# Design review: a minibinder against 2-C-methyl-D-erythritol 2,4-cyclodiphosphate synthase

This site poses a problem of mixed chemistry. It is mostly loop, with a short stretch of helix, and it sets charged lysines and polar serines beside proline and tyrosine rings, so a binder must satisfy polar groups while covering nonpolar surface. The target is 2-C-methyl-D-erythritol 2,4-cyclodiphosphate synthase from a Marinimicrobia bacterium, and the binder has 77 residues.

Target sequence: MRIGNGYDTHPLIDGRKLILGGVHIPYKKGVDGHSDGDVLTHAIMDSLLGAMAEKDIGHLFPPNKNNHNISSMELLKKVVDILHNKKFMILNIDTTVILESPKIASYISKIREALACRLKTNIDKISVKATTNDKLGFIGKGKGVSALSSCLIIKND

Starting design: NNHNGNMNAFGRRMLARLMALAAAVAGADKKDKKKKKAHLAQLDQLEEELDEADDVDDKDVVLFQTMIYYIWERVRQ

Predicted complex (target, then binder):
């Protein structure tokens, strides 16, 4: 069995869309960048790449013409293809989104469904938890969003 | 359909306040920066109250967050 972990953080910018696990969360702020800034999906990708001892998402999918306007869920599909080509299967994925506002509890089931579909695995293998930063630091002041992911994978014989 | 409603008293007040704010934003002069600031502050207050609420059905939370977002889109344009 192999463990991986991933962490991603981005500024929250007025007028950008907030996407988590491929799900749009209605909110005044979102993430700026070349991608849709989906910190949850990025953390998951890095945890899977880490478990395989592959390069991180920044090295595999640099901001260039080929990755322009590609959603994070499409990049996740590419990571899943690598996983399956190396004959790995996912045992479980455990995640935490750190976000002061808005509350996302009402979207967690939809997020887990979207991730399970793209990961080609059962929804009960995917945990998504949310917490605030208790108004501390840049996350607690509504200036950023972070996500953590841990995964367990096993070689498919 | 929830028009006959399991919405609690907090939810009914939130809905009424959001509908009133939407009307005020729709009727406001877009060049009035003082009103724009006031409307943004009201949206921030309503979202904070929604975030702190602990007895609101998930469907109602999603509705109110969606309404806050659409009103905000109107104000910032």
């Amino acid at each position: 069995m192999r463990i991986g972990n991933g962490y991603d953080t981005h500024p929250l910018i007025d007028g950008r869309k907030l996407i988590l696990g491929g799900v749009h969360i209605p909110y005044k702020k979102g993430v700026d960048g070349h991608s849709d800034g989906d910190v949850l999906t990025h953390a998951i990708m890095d945890s899977l790449l880490g478990a395989m001892a592959e390069k991180d998402i920044g090295h595999l999918f640099p901001p260039n013409k080929n990755n322009h306007n590609i959603s994070s869920m499409e990049l996740l599909k590419k990571v899943v293809d690598i996983l399956h080509n190396k004959k790995f299967m996912i045992l479980n994925i455990d995640t935490t989104v750190i976000l002061e506002s808005p509350k996302i509890a009402s979207y967690i089931s939809k997020i887990r469904e979207a991730l399970a579909c793209r990961l080609k695995t059962n929804i009960d293998k995917i945990s998504v938890k949310a917490t605030t930063n208790d108004k501390l630091g840049f996350i607690g002041k509504g200036k950023g969003v972070s996500a953590l992911s841990s995964c367990l994978i096993i070689k498919n014989d | 359909n929830n028009h006959n409603g399991n919405m609690n008293a907090f939810g009914r007040r939130m809905l009424a306040r959001l509908m009133a704010l939407a009307a005020a934003v729709a009727g406001a002069d877009k060049k009035d920066k003082k009103k724009k600031k006031a409307h943004l502050a009201q949206l921030d207050q309503l979202e904070e109250e929604l975030d702190e609420a602990d007895d609101v059905d998930d469907k109602d939370v999603v509705l109110f967050q969606t309404m806050i977002y659409y009103i905000w889109e109107r104000v910032r344009q």

Every structure, gain and loss described here is a computational estimate, not a measurement.

The starting binder engages the target through two helices. On helix 2, Asp44 forms a salt bridge with target Lys28, Glu47 lies against Tyr27, and Asp51 hydrogen-bonds to Ser101 and the Lys103 backbone. On helix 3, Asp58 hydrogen-bonds to target Ser106, while Val62 and Gln65 meet Tyr107. Binder Tyr69 covers target His24, Pro26 and Tyr27, and binder Trp72 rests on Gly15 and Lys28. Each trial is built on and compared with the incumbent, the best design so far.

## Trial 1: E47K and V62T

As a result of E47K and V62T, much predicted affinity is lost. The variant cannot be placed reliably, so its contacts are unknown. Lysine reverses the charge beside target Tyr27, and threonine makes the contact with target Tyr107 more polar; either could be costly.

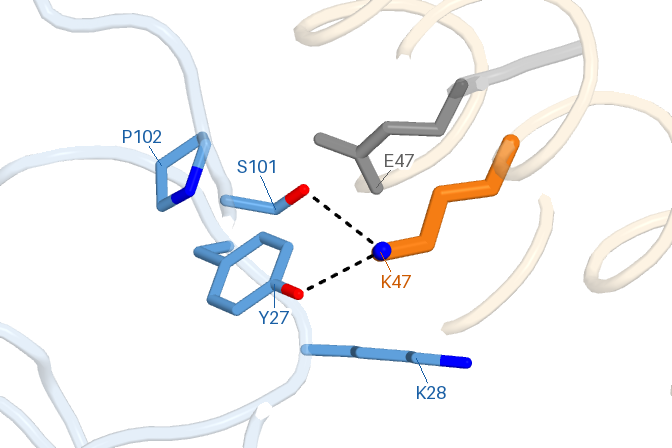
E47K near target Tyr27 and Lys28, with the old side chain gray, the new one orange and target residues blue. Only one of the repeated predictions is pictured each time, with dashes for its possible hydrogen bonds; a bond that most other predictions lack is treated as absent in the text.

## Trial 2: D58F and Q65R

D58F and Q65R are expected to weaken the complex greatly. Again no dependable pose emerges. Phenylalanine cannot reproduce the aspartate's hydrogen bond to target Ser106, and arginine may be too long for the space by target Lys103 and Tyr107.

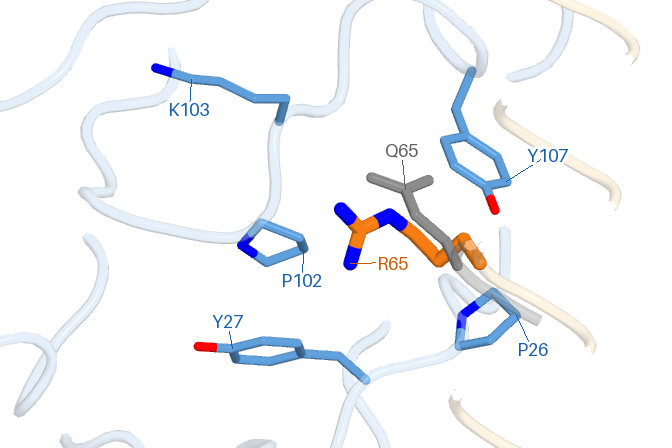
Q65R with target Pro102, Lys103 and Tyr107.

## Trial 3: E47Q and Q65N

Probably, E47Q and Q65N leave the binder holding the target far more tightly. Gln47 still lies against target Tyr27, now without a charge. The shorter Asn65 keeps the hydrogen bond to target Tyr107 but gives up the one to the Lys103 backbone. These contacts do not explain the gain, and neither substitution can be credited alone. Both carry forward in the new incumbent.

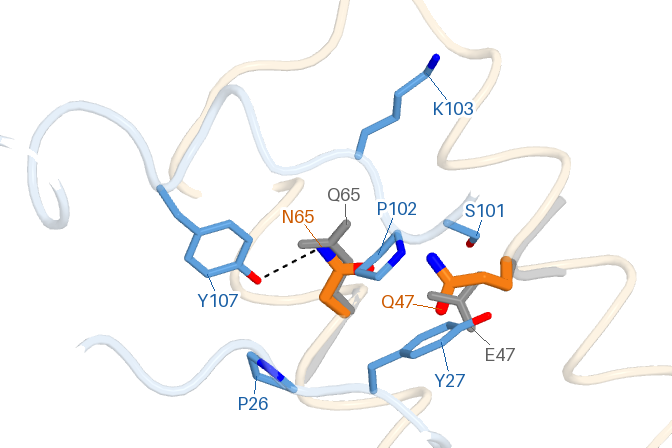
Q65N and E47Q with target Tyr27, Lys103 and Tyr107.

## Trial 4: D44H and D58S

With D44H and D58S, predicted affinity falls sharply. His44 only grazes target Lys28, where aspartate forms a salt bridge. Ser58 still touches target Ser106 but lacks the hydrogen bond. Removing these carboxylates plausibly loosens both helices.

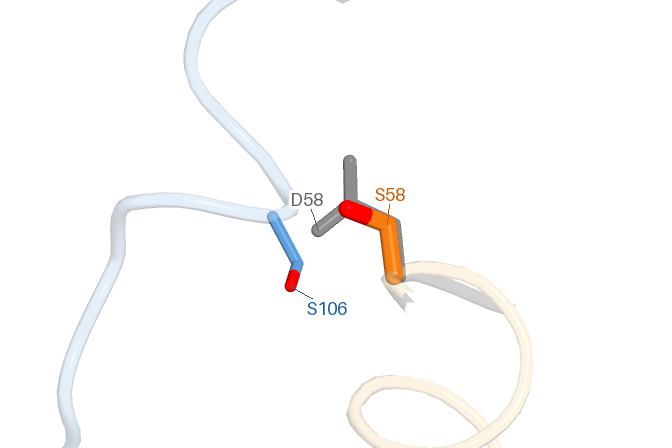
D58S beside target Ser106.

## Trial 5: Q47F and V62M

Q47F and V62M are expected to make the complex much weaker. Phe47 keeps contact with target Tyr27 and also reaches Lys28, while Met62 replaces valine against target Tyr107. No contact is lost at either position, so the cause is unclear, but extra nonpolar bulk does not pay here.

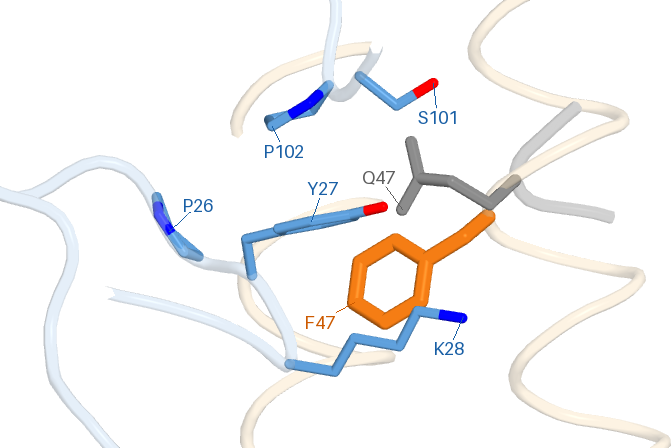
Q47F with target Tyr27 and Lys28.

## Trial 6: V62I and W72D

V62I and W72D probably leave the binder far less tightly bound. Ile62 extends valine's contact from target Tyr107 to Ser106, but Asp72 hardly reaches the Gly15 and Lys28 surface that tryptophan covers. Losing the broad ring is the likelier cause, and the new acid forms no compensating salt bridge.

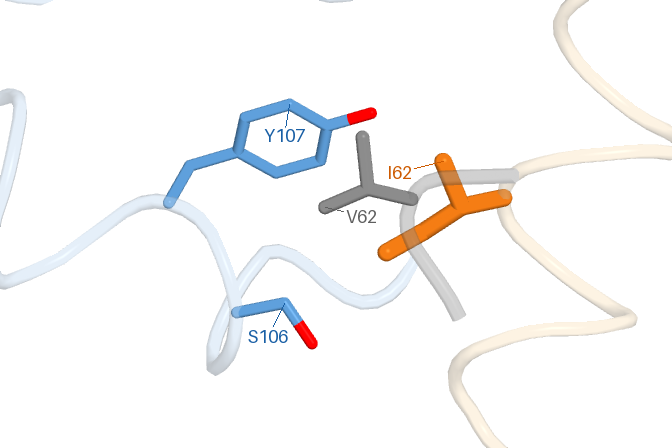
V62I with target Ser106 and Tyr107.

## Trial 7: N65S and Y69H

Following N65S and Y69H, predicted affinity is lost. Ser65 appears too short to keep the hydrogen bond to target Tyr107. His69 retains target Pro26 and Tyr27 and adds a hydrogen bond to the Tyr27 backbone, but lets go of His24. Binder Trp72 also gains contact with target Asp14, yet the additions apparently fail to cover the losses.

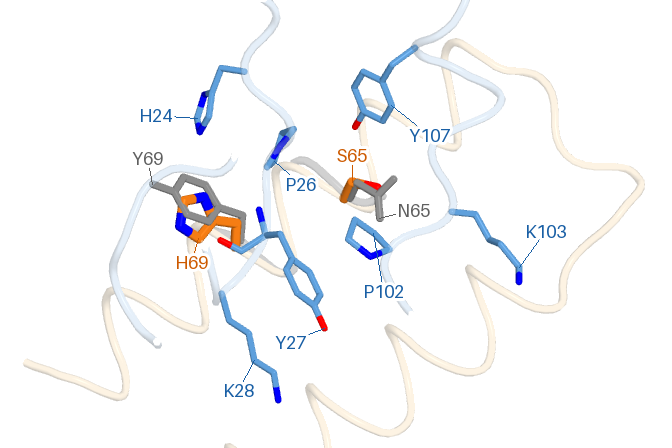
Y69H and N65S with target His24, Pro26, Tyr27 and Tyr107.

## Trial 8: D51N and N65K

D51N and N65K are expected to weaken the complex severely. The modelled placement is too uncertain to read. Asparagine removes the charge from a residue that hydrogen-bonds to target Ser101 and the Lys103 backbone. Lysine, like arginine before it, may fit poorly at binder position 65.

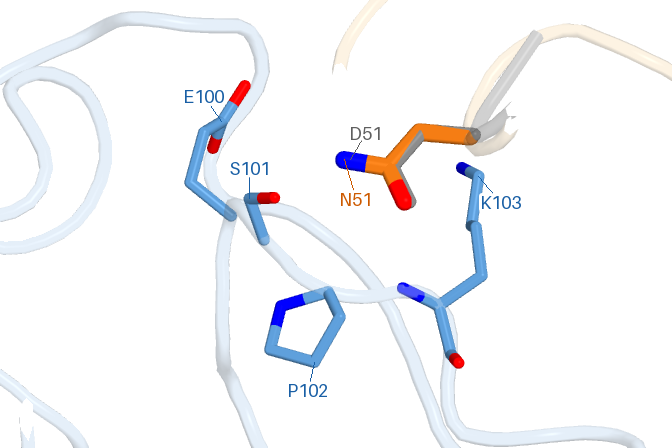
D51N, laid onto the earlier design's pose, with target Ser101, Pro102 and Lys103.

## Trial 9: D44W and W72L

Most likely, D44W and W72L leave the binder with a much looser hold, and the model settles on no trustworthy pose. Both positions face target Lys28. Tryptophan cannot form the salt bridge, and leucine offers less surface than the ring it replaces.

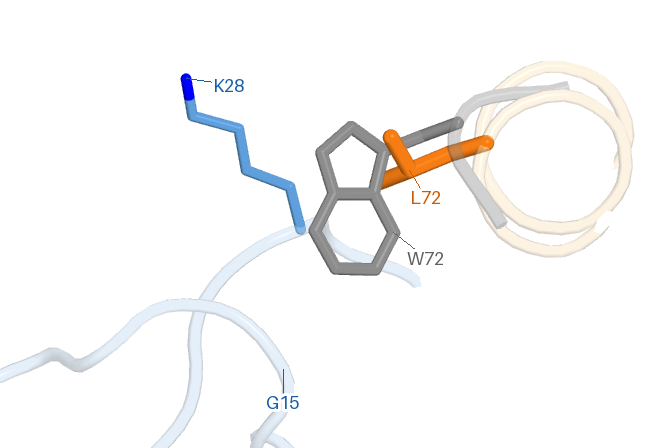
W72L with target Gly15 and Lys28.

## Trial 10: D44Y and E48R

As a result of D44Y and E48R, computed affinity drops steeply. Tyr44 rests against target Lys28 without the charge pairing. Also on helix 2, Arg48 loses the glutamate's faint contact with target Lys135. Both substitutions make the binder less negative near lysines, which may account for the drop.

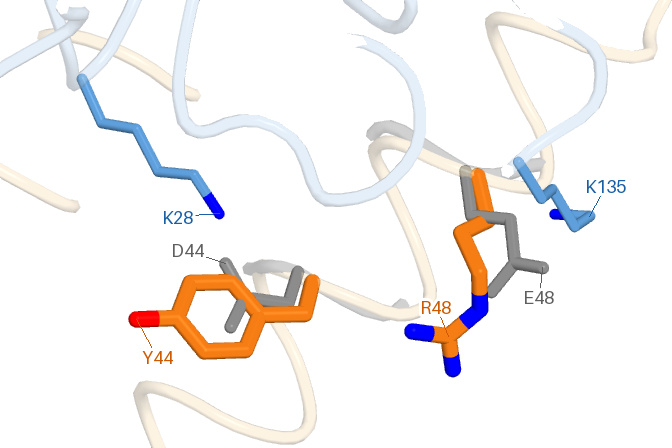
D44Y and E48R with target Lys28 and Lys135.

## Trial 11: D51Q and D58V

D51Q and D58V are expected to destabilize the complex greatly. With no reliable pose, only chemistry offers a guide. Glutamine is longer than aspartate and uncharged at the target's Ser101 loop, and the valine side chain cannot hydrogen-bond to target Ser106.

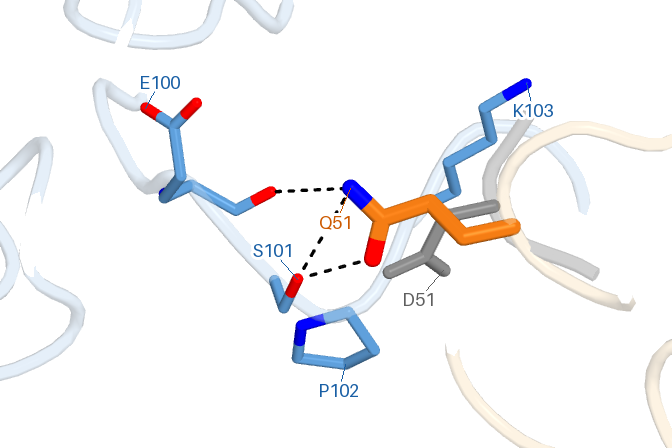
D51Q with target Ser101, Pro102 and Lys103.

## Trial 12: L40K and Y70E

Probably, L40K and Y70E leave the binder gripping the target more tightly. Neither position 40 on helix 2 nor position 70 on helix 3 has lasting target contact, before or after. However, binder Arg76 now lies against target Gly15 and hydrogen-bonds to the Lys28 backbone. The substitutions may subtly reposition helix 3, though the contacts do not show how. Both join the incumbent.

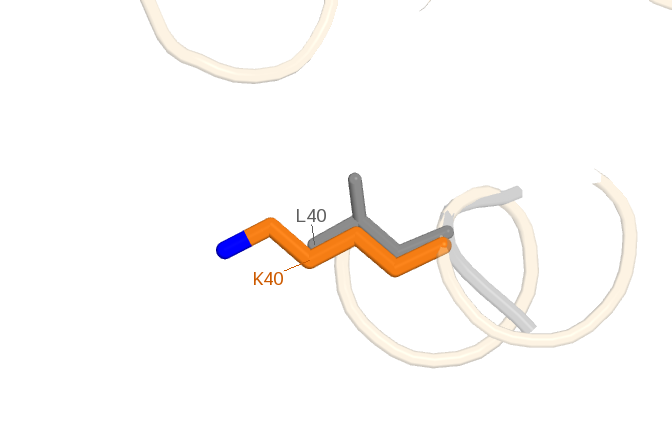
L40K, with no target residue close enough to be drawn.

## Trial 13: D51E and A53Y

With D51E and A53Y, predicted affinity declines. Glu51 preserves the aspartate's hydrogen bonds to target Ser101 and the Lys103 backbone, and its contact with Pro102. In the binder's loop, Tyr53 loses alanine's slight touch on target Lys103. So small a change in contacts leaves the decline unexplained.

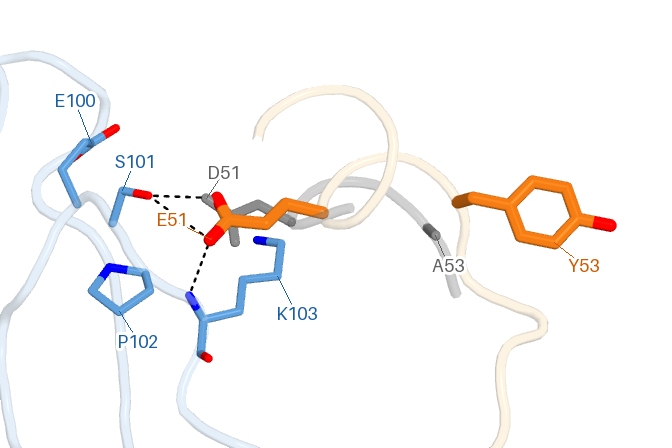
D51E and A53Y with target Ser101, Pro102 and Lys103.

## Trial 14: Q47D and D57S

Q47D and D57S are expected to weaken the complex substantially. Asp47 scarcely meets target Tyr27, suggesting that it lacks glutamine's reach, and it restores a negative charge there. Binder loop position 57 has no persistent target contact with either side chain, though an indirect effect is possible.

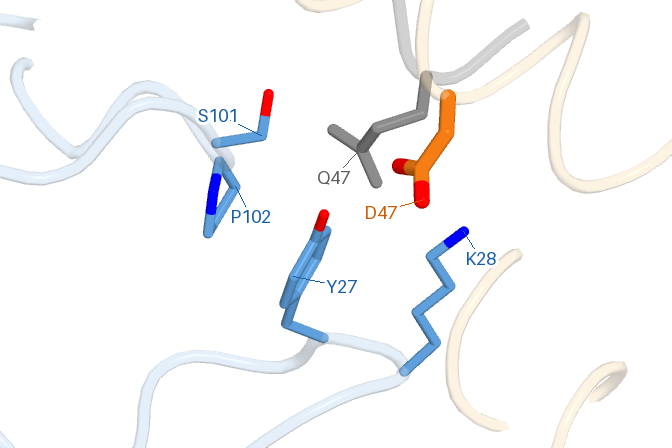
Q47D with target Tyr27 and Lys28.

## Trial 15: D51E and V62S

In all likelihood, D51E and V62S leave the binder much less tightly bound. Glu51 again keeps its hydrogen bonds, but Ser62 only skims the target Tyr107 that valine covers, and binder Asp58 loses its hydrogen bond to target Ser106. The loss exceeds that of the other D51E variant, hinting that Val62 helps seat this end of helix 3.

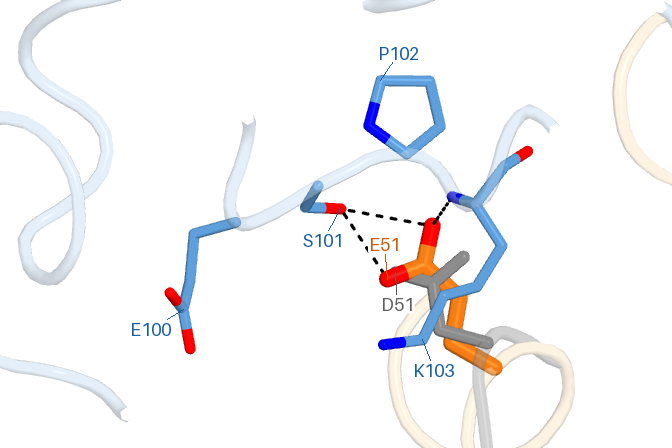
D51E with target Ser101, Pro102 and Lys103.

## Trial 16: D51S and D58T

As a result of D51S and D58T, much of the modelled affinity is lost. Ser51 retains only a contact with target Lys103, without the aspartate's hydrogen bonds. Thr58 touches target Ser106 but no longer bonds to it. Short hydroxyl side chains appear to be poor stand-ins for these carboxylates.

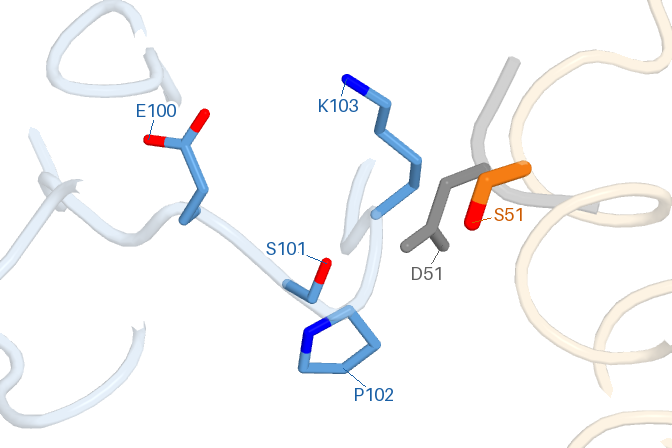
D51S with target Ser101, Pro102 and Lys103.

## Trial 17: T66V and R76Y

T66V and R76Y are expected to leave the complex far weaker. On helix 3, Val66 brushes target Pro26 as lightly as threonine does. Tyr76 trades arginine's Gly15 contact and Lys28 backbone hydrogen bond for a contact with target Asp14, the more plausible source of the loss.

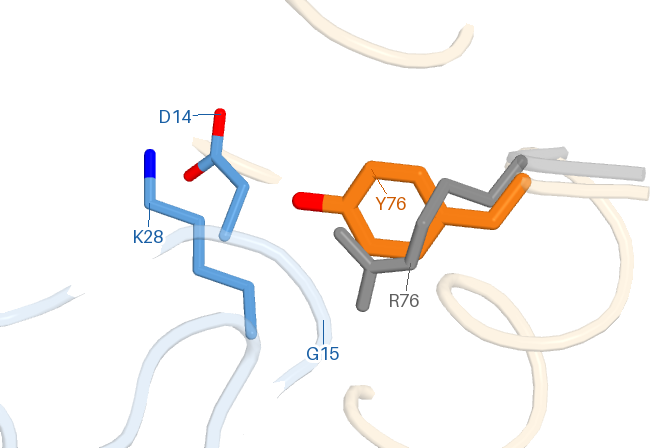
R76Y with target Asp14, Gly15 and Lys28.

## The resulting design

The best design is the incumbent from trial 12, carrying L40K, E47Q, Q65N and Y70E. It is predicted to bind far better than the start, with a confidently modelled interface.

Final design: NNHNGNMNAFGRRMLARLMALAAAVAGADKKDKKKKKAHKAQLDQLQEELDEADDVDDKDVVLFNTMIYEIWERVRQ

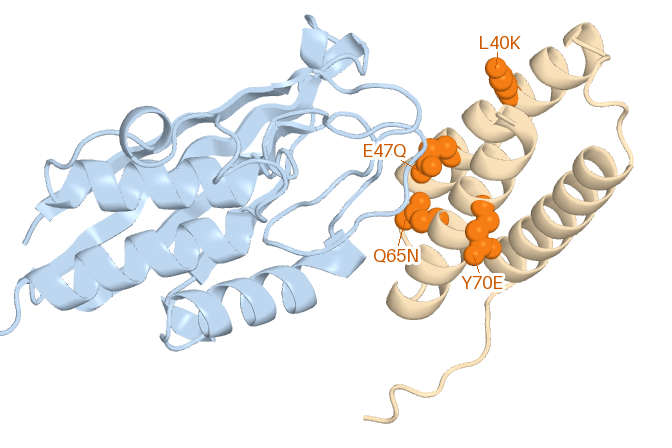
The final complex, with the target pale blue, the binder pale orange and side chains that differ from the start as orange spheres.

## What this target wants

Since every trial pairs two substitutions, preferences at single positions are inferences. The predictions favor keeping aspartate at three binder positions: 44 to pair with target Lys28, 51 to hydrogen-bond to Ser101 and the Lys103 backbone, and 58 to hydrogen-bond to Ser106. At the target's tyrosines they favor neutral amides, with Gln47 against Tyr27 and Asn65 bonded to Tyr107.

Along helix 3, they favor compact, nonpolar Val62 against target Tyr107, next to binder Val61, which contacts Ser106 and is never varied. Broad rings suit the loop surface, with Tyr69 over target His24, Pro26 and Tyr27, and Trp72 against Lys28. Arg76 adds a hydrogen bond to the Lys28 backbone, which appears when Lys40 and Glu70 are introduced outside the interface.

The predictions argue against replacing the three aspartates, placing long basic side chains at 47 or 65, changing the size or polarity of Val62, and shrinking the rings at 69 and 72. Added bulk deserves caution too, since a variant can touch more of this target and still be predicted to bind less well.